The target was a DUF5666 domain-containing protein from an unclassified Butyrivibrio, possibly one domain of the full protein. The binder was an antibody Fv, numbered sequentially along each chain. Residues marked heavy or light are the antibody's, and unmarked residues are the target's.

Target sequence: MIICGRVEGKIIVADNTVMYNVLQGQEKHHVRSVGRQAAKDAIFLREGQSIEVQGSTEDKMLLAQESKIDIRRIKSGE

Starting design: VH: QVQLPESGPRLVKPSETLSLTCSVSGESISSGFQLFTWIRQHPGKGLEWIGNILNLEDTNYSPSLKTRLTISIDTSKNQFYLRLNSATAADTAVYYCARYGAVENVKYYQRDALKVWGQGTTVTVSS VL: DIVMTQSPLSLPVTPGEPASISCRSSQSFLKSSGNGQVDWYLQKPGQSPQLLIYLSSNRASGVPDRFSGSGSGTYFTLKISRVEAEDVGVYYCMQIFNEKFTFGQGTKVEIK

Folding the sequences together gives this model.
Amino acid sequence: MIICGRVEGKIIVADNTVMYNVLQGQEKHHVRSVGRQAAKDAIFLREGQSIEVQGSTEDKMLLAQESKIDIRRIKSGE
Amino acid sequence: QVQLPESGPRLVKPSETLSLTCSVSGESISSGFQLFTWIRQHPGKGLEWIGNILNLEDTNYSPSLKTRLTISIDTSKNQFYLRLNSATAADTAVYYCARYGAVENVKYYQRDALKVWGQGTTVTVSS
Amino acid sequence: DIVMTQSPLSLPVTPGEPASISCRSSQSFLKSSGNGQVDWYLQKPGQSPQLLIYLSSNRASGVPDRFSGSGSGTYFTLKISRVEAEDVGVYYCMQIFNEKFTFGQGTKVEIK
């Protein structure tokens, strides 16, 4: 599953996991990352940032396997 | 208190490899999520980002240096390294290591910056 | 692949007077989104750079309140309300985009 949108709200870093929301149109996706992806997210991810997340659905959350930040393919309402 | 002294040869011959070490003291580099950074400053010029490495070993490199650049980490020695192949006089600079990390305690979002810097080491590339 | 452009590059000041430094990002995507941020660093003569401001407007610990930062997206300002002799040095803005760091060219603040 791949989603594209903007990081909405606070980014939570706890216990080697990172949790955040992605707003894609009117849909809010709950995203979690672990391992190397969590390390990158903990350092580089910011509220309001454009993002593409590839992952699998788990308990109504997207488990991020790969994320690309600052993606120009995202239509920001230009 | 965390300190990041840089070390390595002060003089490098053209075409040889520029190799520097950043030794981290006061904290283990294997804990948590840490980002270590190399930055250089040419004589009379501004700061230039070279690259960074996560303590989990993922790297990002400056596009202008990427083909010659390797940044690595050795957690057992609490050190990270810069290797710049095929050195030229244009690589003459002061080299800094720095840690990009938390500037305050934050439980649920990042407030990071280049808070901790080494003292810098001058490297001259000359015949 | 962004360029951070600072203005002015040289700023002679009289102690007690205000100073203002601007920083602009070339990344047009951040202009339309409004979500860009910068950090500010000071390199005093003969020293390593030190953090002044993070996330555009937050003073680092120990930084005097005469320093303030503002802006978002692609345009940012650092202000010193009353310059002191210890404030001389080169000021750099820095932006992270696509996991890459980019410094501005620097603004040299000196006593005239």

The site centred on a helix presenting A39, A42, I43 and F44, with charged R36, K40 and R46 nearby. Heavy F33, L35, L54 and Y100 covered this helix, heavy CDR-H3 also reached K10 and I12, and light CDR-L3 spanned F44 and D70.

All structures and binding effects described here were computed, not measured. Each candidate was made from the template, meaning the best design up to that point, and compared with it.

## Candidate 1: heavy K107V + light F101Y

Upon heavy K107V + light F101Y, the complex was predicted to form less readily. Heavy position 107 went from grazing V13 to grazing K10, I11 and I12, while light position 101 remained at the fringe of F44. Heavy Y100 lost its hydrogen bond to R46, and heavy R111 came near that same arginine. The lost bond and like-charge repulsion may explain the decline. The template was unchanged.

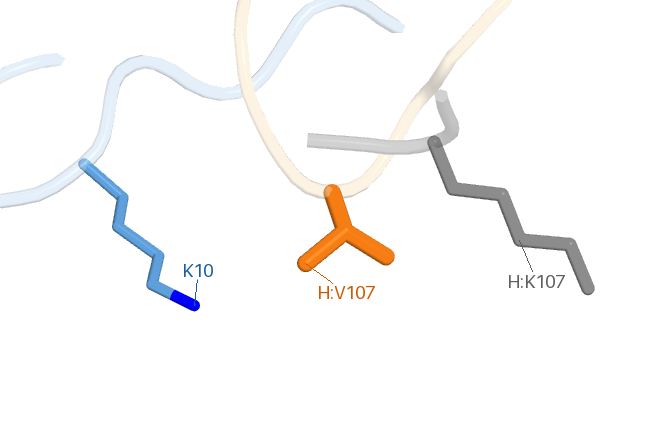
Heavy K107V beside K10, with the old side chain gray, the new one orange and target residues blue. Only one of the repeated predictions is pictured each time, with dashes for its possible hydrogen bonds; some don't hold up in repeat predictions, and the text doesn't count them.

## Candidate 2: heavy L54Q + light F29Y

Versus the template, heavy L54Q + light F29Y was probably the weaker binder. Heavy L54 had rested against A39 and K40, but glutamine kept only A39. Light position 29, previously peripheral, now lay against I71, R72 and R73 and hydrogen-bonded to the I71 backbone. Heavy D58 also gained a salt bridge to K40. Losing leucine's nonpolar cover may have outweighed these gains, and the pair was dropped.

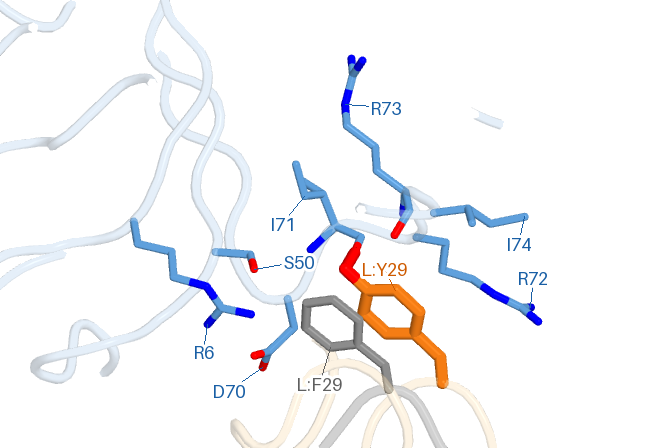
Light F29Y with I71, R72, R73 and neighbouring target residues.

## Candidate 3: heavy K107F + light I96W

Following heavy K107F + light I96W, the complex showed greatly impaired predicted binding. Heavy F107 lost the lysine's faint touch on V13. Light W96 kept isoleucine's contact with F44 and extended to R46. Tryptophan may have been too bulky for this central position, though the contacts did not explain so large a fall. Neither mutation was kept.

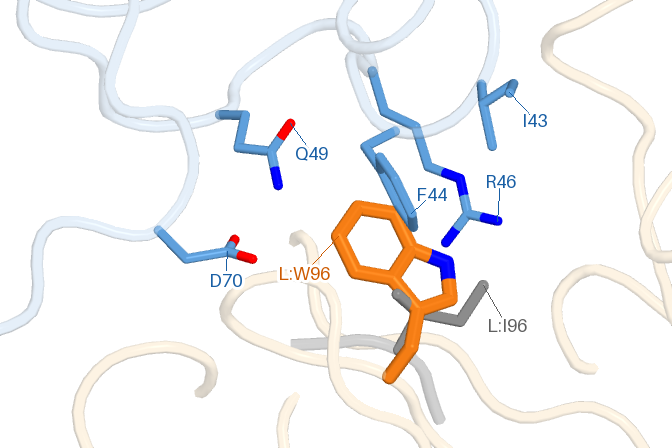
Light I96W with I43, F44, R46, Q49 and D70.

## Candidate 4: heavy Y108D + heavy Y109D

The heavy Y108D + heavy Y109D variant showed essentially unchanged predicted binding. Heavy Y108 had leaned on I12, with a backbone-to-backbone hydrogen bond, and heavy Y109 had lain against K10. The aspartates only skimmed K10, I11 and R46. These tyrosine contacts therefore seemed dispensable here, although a new heavy D58 salt bridge to K40 may have compensated. The template stood.

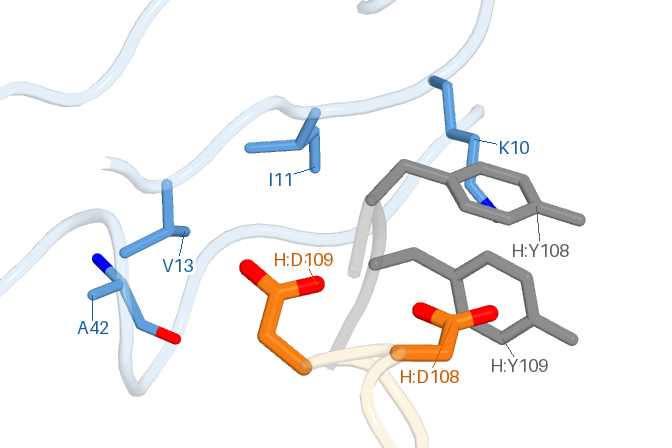
Heavy Y108D + heavy Y109D near K10, I11, V13 and A42, with the old binder laid onto the new pose.

## Candidate 5: light L55F + light F97H

Once light L55F + light F97H was in the sequence, expected affinity was about the same. Light F55 settled against R46, which leucine had only brushed. Light H97 largely gave up phenylalanine's contact with D70, and light N98 lost its backbone hydrogen bond to that aspartate. Gains and losses may have cancelled, and the pair was not adopted.

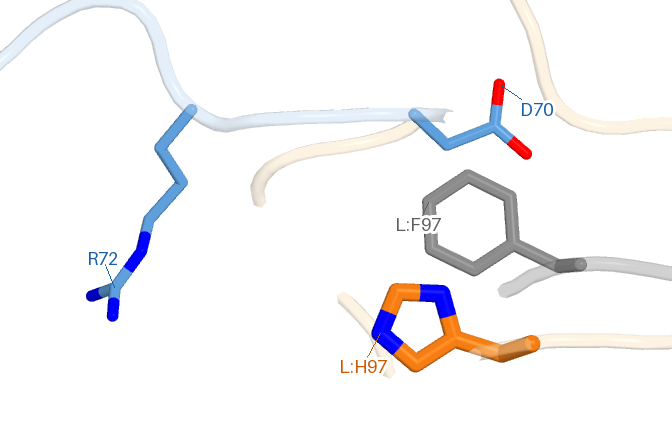
Light F97H beside D70 and R72.

## Candidate 6: light S33N

Upon light S33N, the complex was predicted to form about as readily. This CDR-L1 serine had only grazed R6, whereas the longer asparagine hydrogen-bonded to S50. An exposed hydrogen bond often does little more than replace one with water, which could explain the result. The template kept serine.

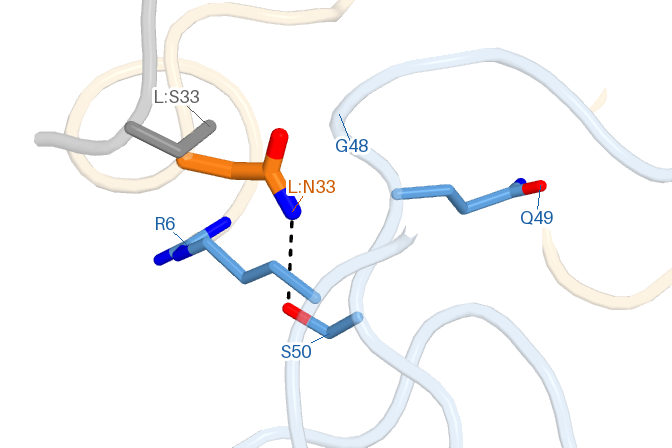
Light S33N with R6, G48, Q49 and S50.

## Candidate 7: heavy F33H + heavy Y108H

Versus the template, heavy F33H + heavy Y108H was probably an equally good binder. Heavy F33 had covered V13, N16, A38, A39 and A42, while the smaller histidine sat on A39, A42 and I43. Heavy H108 left I12, and heavy L56 lost its backbone hydrogen bond to R36. A ring over the helix alanines was apparently sufficient, but the template did not change.

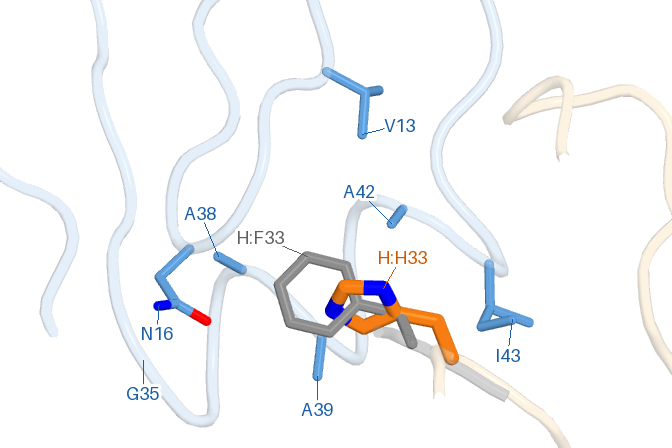
Heavy F33H with V13, N16 and the helix residues A38, A39, A42 and I43.

## Candidate 8: heavy Y108N + heavy Y109F

Following heavy Y108N + heavy Y109F, modelled binding was about unchanged. Heavy N108 made no lasting contact, again giving up I12. Heavy F109 exchanged tyrosine's K10 contact for I11 and V13, suitable nonpolar partners for a phenyl ring. The pair was not kept, but it reinforced the impression that heavy position 108 contributed little.

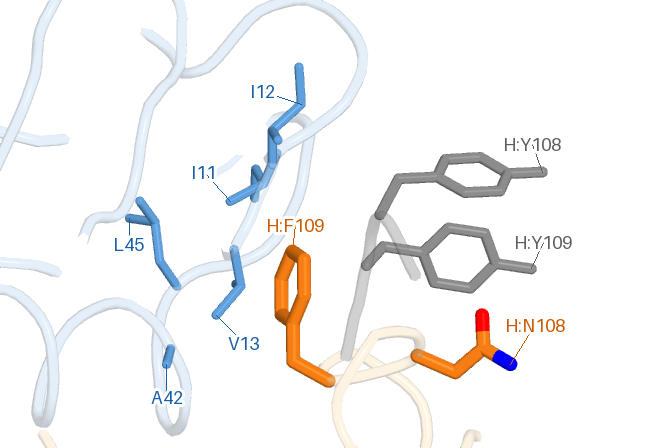
Heavy Y108N + heavy Y109F near I11, I12, V13 and A42, with the old binder laid onto the new pose.

## Candidate 9: heavy L56T

The heavy L56T variant showed better predicted binding. In CDR-H2, leucine's backbone hydrogen bond to R36 gave way to threonine resting against that arginine. Heavy D58 moved against K40, while light E99 lost its salt bridge to K40. A smaller, partly polar side chain may have suited this charged end of the helix. This candidate became the template.

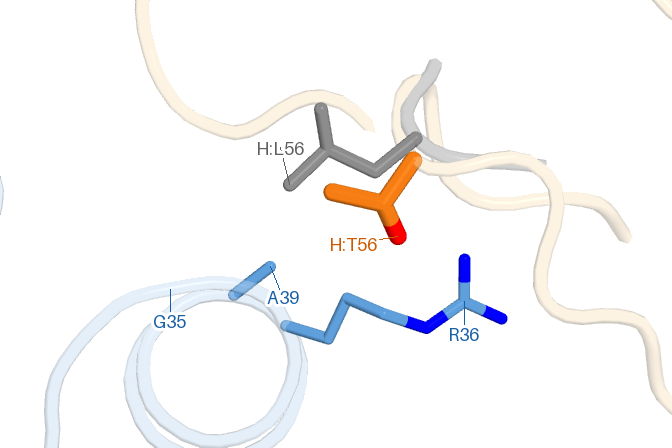
Heavy L56T beside G35, R36 and A39.

## Candidate 10: heavy F33Y + light G36P

Once heavy F33Y + light G36P was in the sequence, expected affinity was higher. Heavy Y33 kept A39 and A42 from phenylalanine's broader footprint. Light position 36 had no stable target contact before or after, and light N35 lost its contact and hydrogen bond with G48. The contacts did not explain the gain. Proline may have stiffened CDR-L1, but neither mutation was tested alone. Both entered the template.

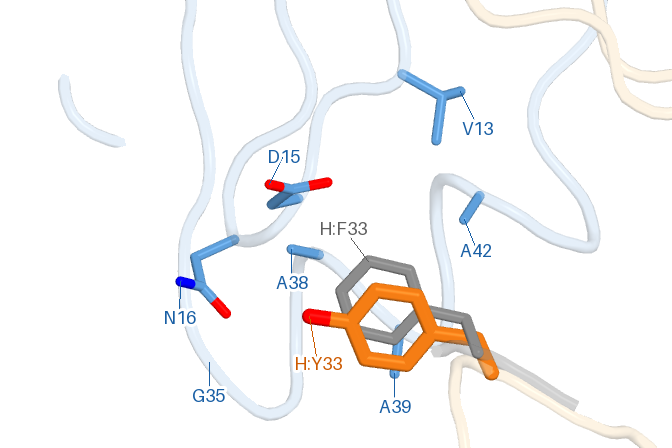
Heavy F33Y with V13, N16, A38, A39, A42 and neighbouring target residues.

## Candidate 11: light G34H + light E99W

Upon light G34H + light E99W, the complex was predicted to form far less readily. Light H34 pressed against R6 and G48, which glycine had only skimmed, and hydrogen-bonded to R6. Light W99 added K40 to glutamate's contacts with F44 and I69. The added contacts did not account for the fall, which may have reflected lost glycine flexibility or lost negative charge near K40. Both mutations were discarded.

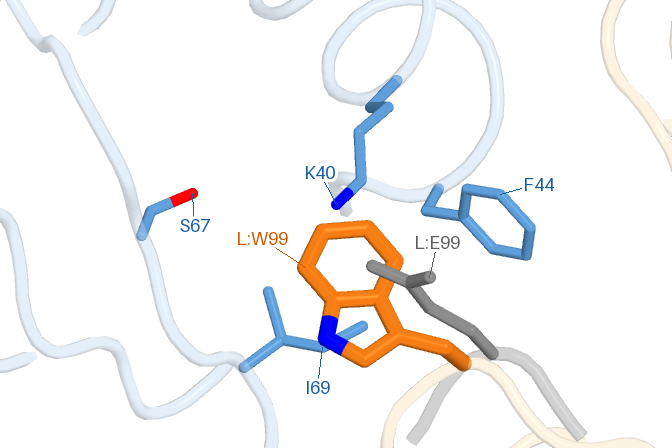
Light E99W with K40, F44, S67 and I69.

## Candidate 12: light S33N

Versus the template, which now differed from that of candidate 6, light S33N was probably an equally good binder. Serine had loosely bordered R6, G48, Q49, S50 and D70. Asparagine only brushed R6 and G48 and formed no hydrogen bond this time, consistent with the neutral result. Serine stayed.

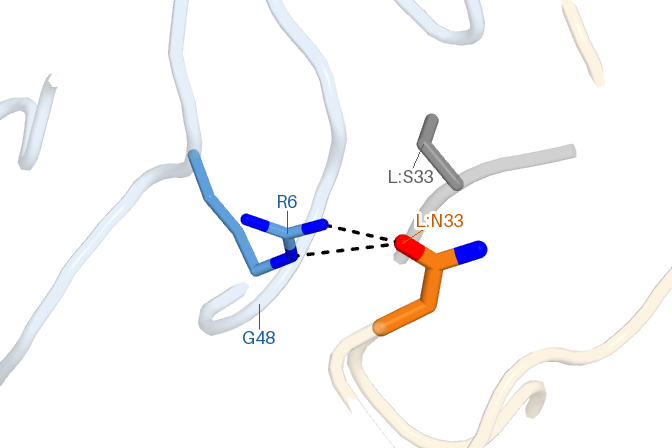
Light S33N near R6 and G48, with the old binder laid onto the new pose.

## Candidate 13: heavy K107P + light E99I

Following heavy K107P + light E99I, predicted binding was severely impaired. Heavy K107 had held no stable target contact, while light E99 had lain against F44 and I69. The variant could not be placed reliably on the target, so its contacts were unknown. Proline may have distorted CDR-H3, or the glutamate may have been needed. The template was retained.

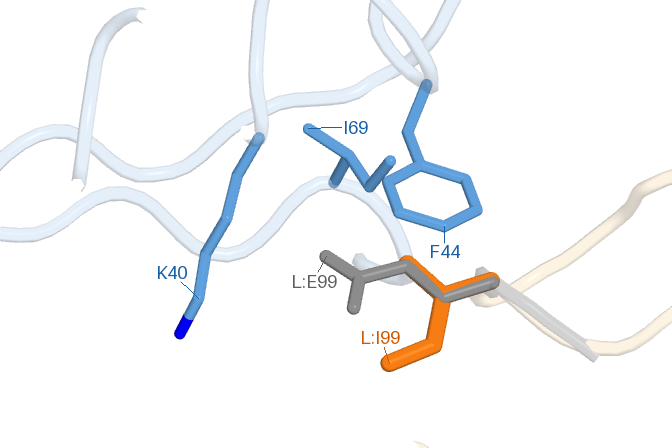
Light E99I with K40, F44 and I69.

## Candidate 14: light G34W + light F97T

The light G34W + light F97T variant showed poorer predicted binding. Light W34 lay against G48 and Q49, where glycine had hardly reached the target. Light T97 lost phenylalanine's contact with D70. The light N98 backbone bond to D70 and the light E99 contact with I69 also disappeared. Added bulk in CDR-L1 apparently did not make up for a loosened CDR-L3, and the pair was dropped.

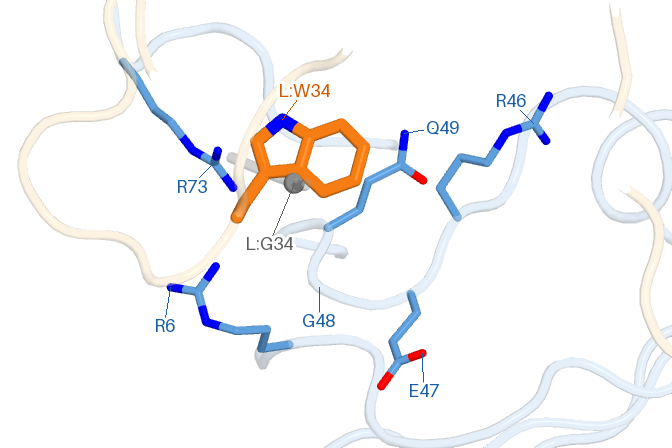
Light G34W with R6, G48, Q49 and neighbouring target residues.

## Candidate 15: light S33N + light N98K

Once light S33N + light N98K was in the sequence, expected affinity was higher. Light N33 replaced serine's loose contacts with hydrogen bonds to D70 and to the side chain and backbone of S50. Light K98 kept the backbone bond to D70 and also lay against it, bringing positive charge near the acid. Heavy Y109 gained contact with A42. Since light S33N alone had been neutral, the gain probably came from the lysine or the combination. Both were carried forward.

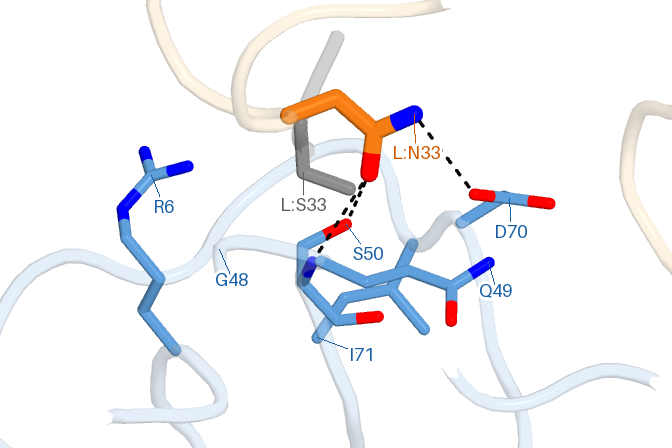
Light S33N with S50, D70 and neighbouring target residues.

## Candidate 16: heavy Q110D + light F29L

Upon heavy Q110D + light F29L, the complex was predicted to form less readily. Heavy Q110 had rested against R46, but the shorter aspartate scarcely reached it, despite the complementary charge. Light L29 traded phenylalanine's contact with R72 for one with D70 and a backbone hydrogen bond to R6. Reduced cover on either arginine could explain the decline. The template stood.

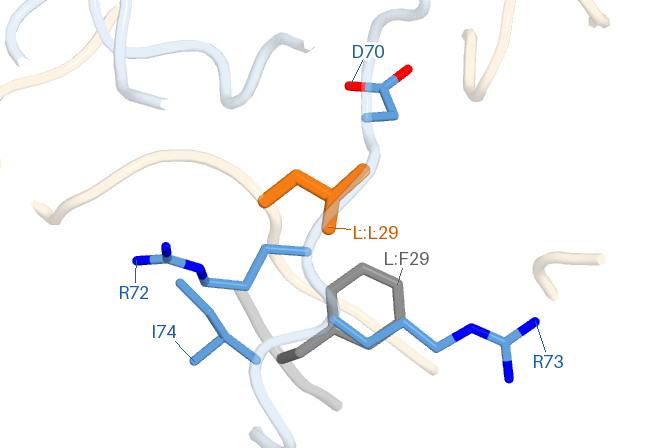
Light F29L near D70, R72, R73 and I74, with the old binder laid onto the new pose.

## Candidate 17: heavy Y109N + light E99M

Versus the template, heavy Y109N + light E99M was probably a much weaker binder. Heavy Y109 now covered V13 and A42, and asparagine lost both. Light M99 kept F44 but lost I69, and the binder shifted on the target. Aspartate had been tolerated at heavy position 109 in an earlier template, so suspicion fell more on replacing light E99, though neither mutation was isolated. Neither was kept.

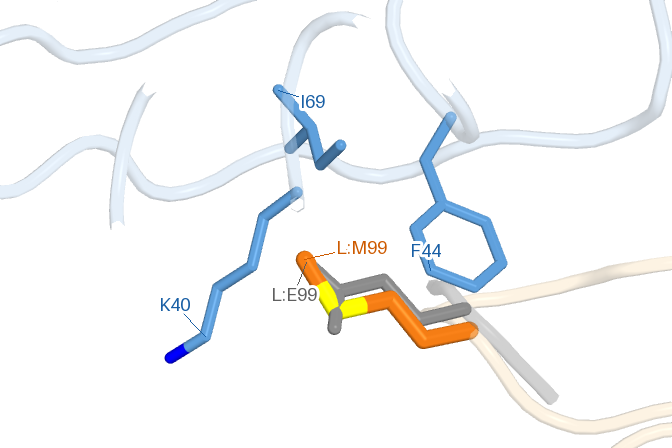
Light E99M with K40, F44 and I69.

## What the predictions favored

The best design was candidate 15, carrying heavy F33Y + heavy L56T + light S33N + light G36P + light N98K. Its predicted binding was far better than the starting design's, and its interface was modelled with confidence.

Final design: VH: QVQLPESGPRLVKPSETLSLTCSVSGESISSGYQLFTWIRQHPGKGLEWIGNILNTEDTNYSPSLKTRLTISIDTSKNQFYLRLNSATAADTAVYYCARYGAVENVKYYQRDALKVWGQGTTVTVSS VL: DIVMTQSPLSLPVTPGEPASISCRSSQSFLKSNGNPQVDWYLQKPGQSPQLLIYLSSNRASGVPDRFSGSGSGTYFTLKISRVEAEDVGVYYCMQIFKEKFTFGQGTKVEIK

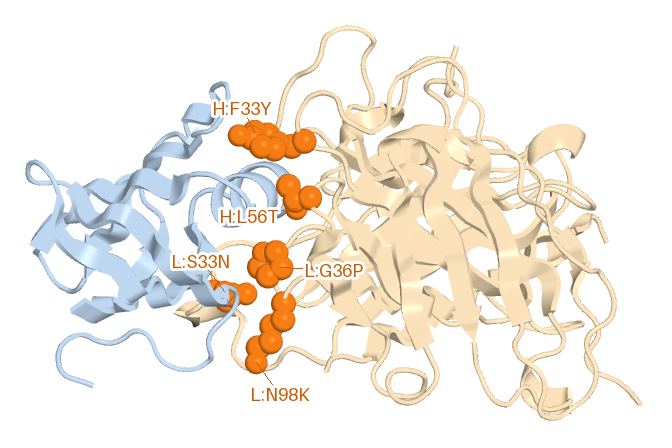
The final complex, with the target pale blue, the binder pale orange and side chains that differ from the start as orange spheres.

The predictions favored nonpolar and aromatic cover over the helix. Heavy Y33 spanned V13, A38, A39, A42 and I43 and hydrogen-bonded to the N16 backbone. Heavy L35, heavy L54 and light I96 together covered A39, K40, I43 and F44, and heavy Y109 lay on V13 and A42. Polar partners suited the charged rim: a small threonine at heavy 56, heavy D58 pairing with R36, and heavy Y100 and Q110 engaging R46.

Around D70, the favored arrangement was an aromatic light F97, a positive light K98 and a hydrogen-bonding light N33 that also held S50. Light F29 covered R72, and light G34 formed a backbone hydrogen bond with G48.

The clearest thing to avoid was replacing light E99, beside F44 and I69, with a hydrophobic residue, since every such candidate was predicted to bind far worse. Candidates that replaced heavy K107, light G34 or light F29 also consistently declined, as did those with heavy L54Q, heavy Q110D or light I96W. All of these warnings came from paired mutations, so individual blame remained uncertain. Heavy position 108 appeared tolerant, and extra contacts alone were a poor guide to predicted affinity.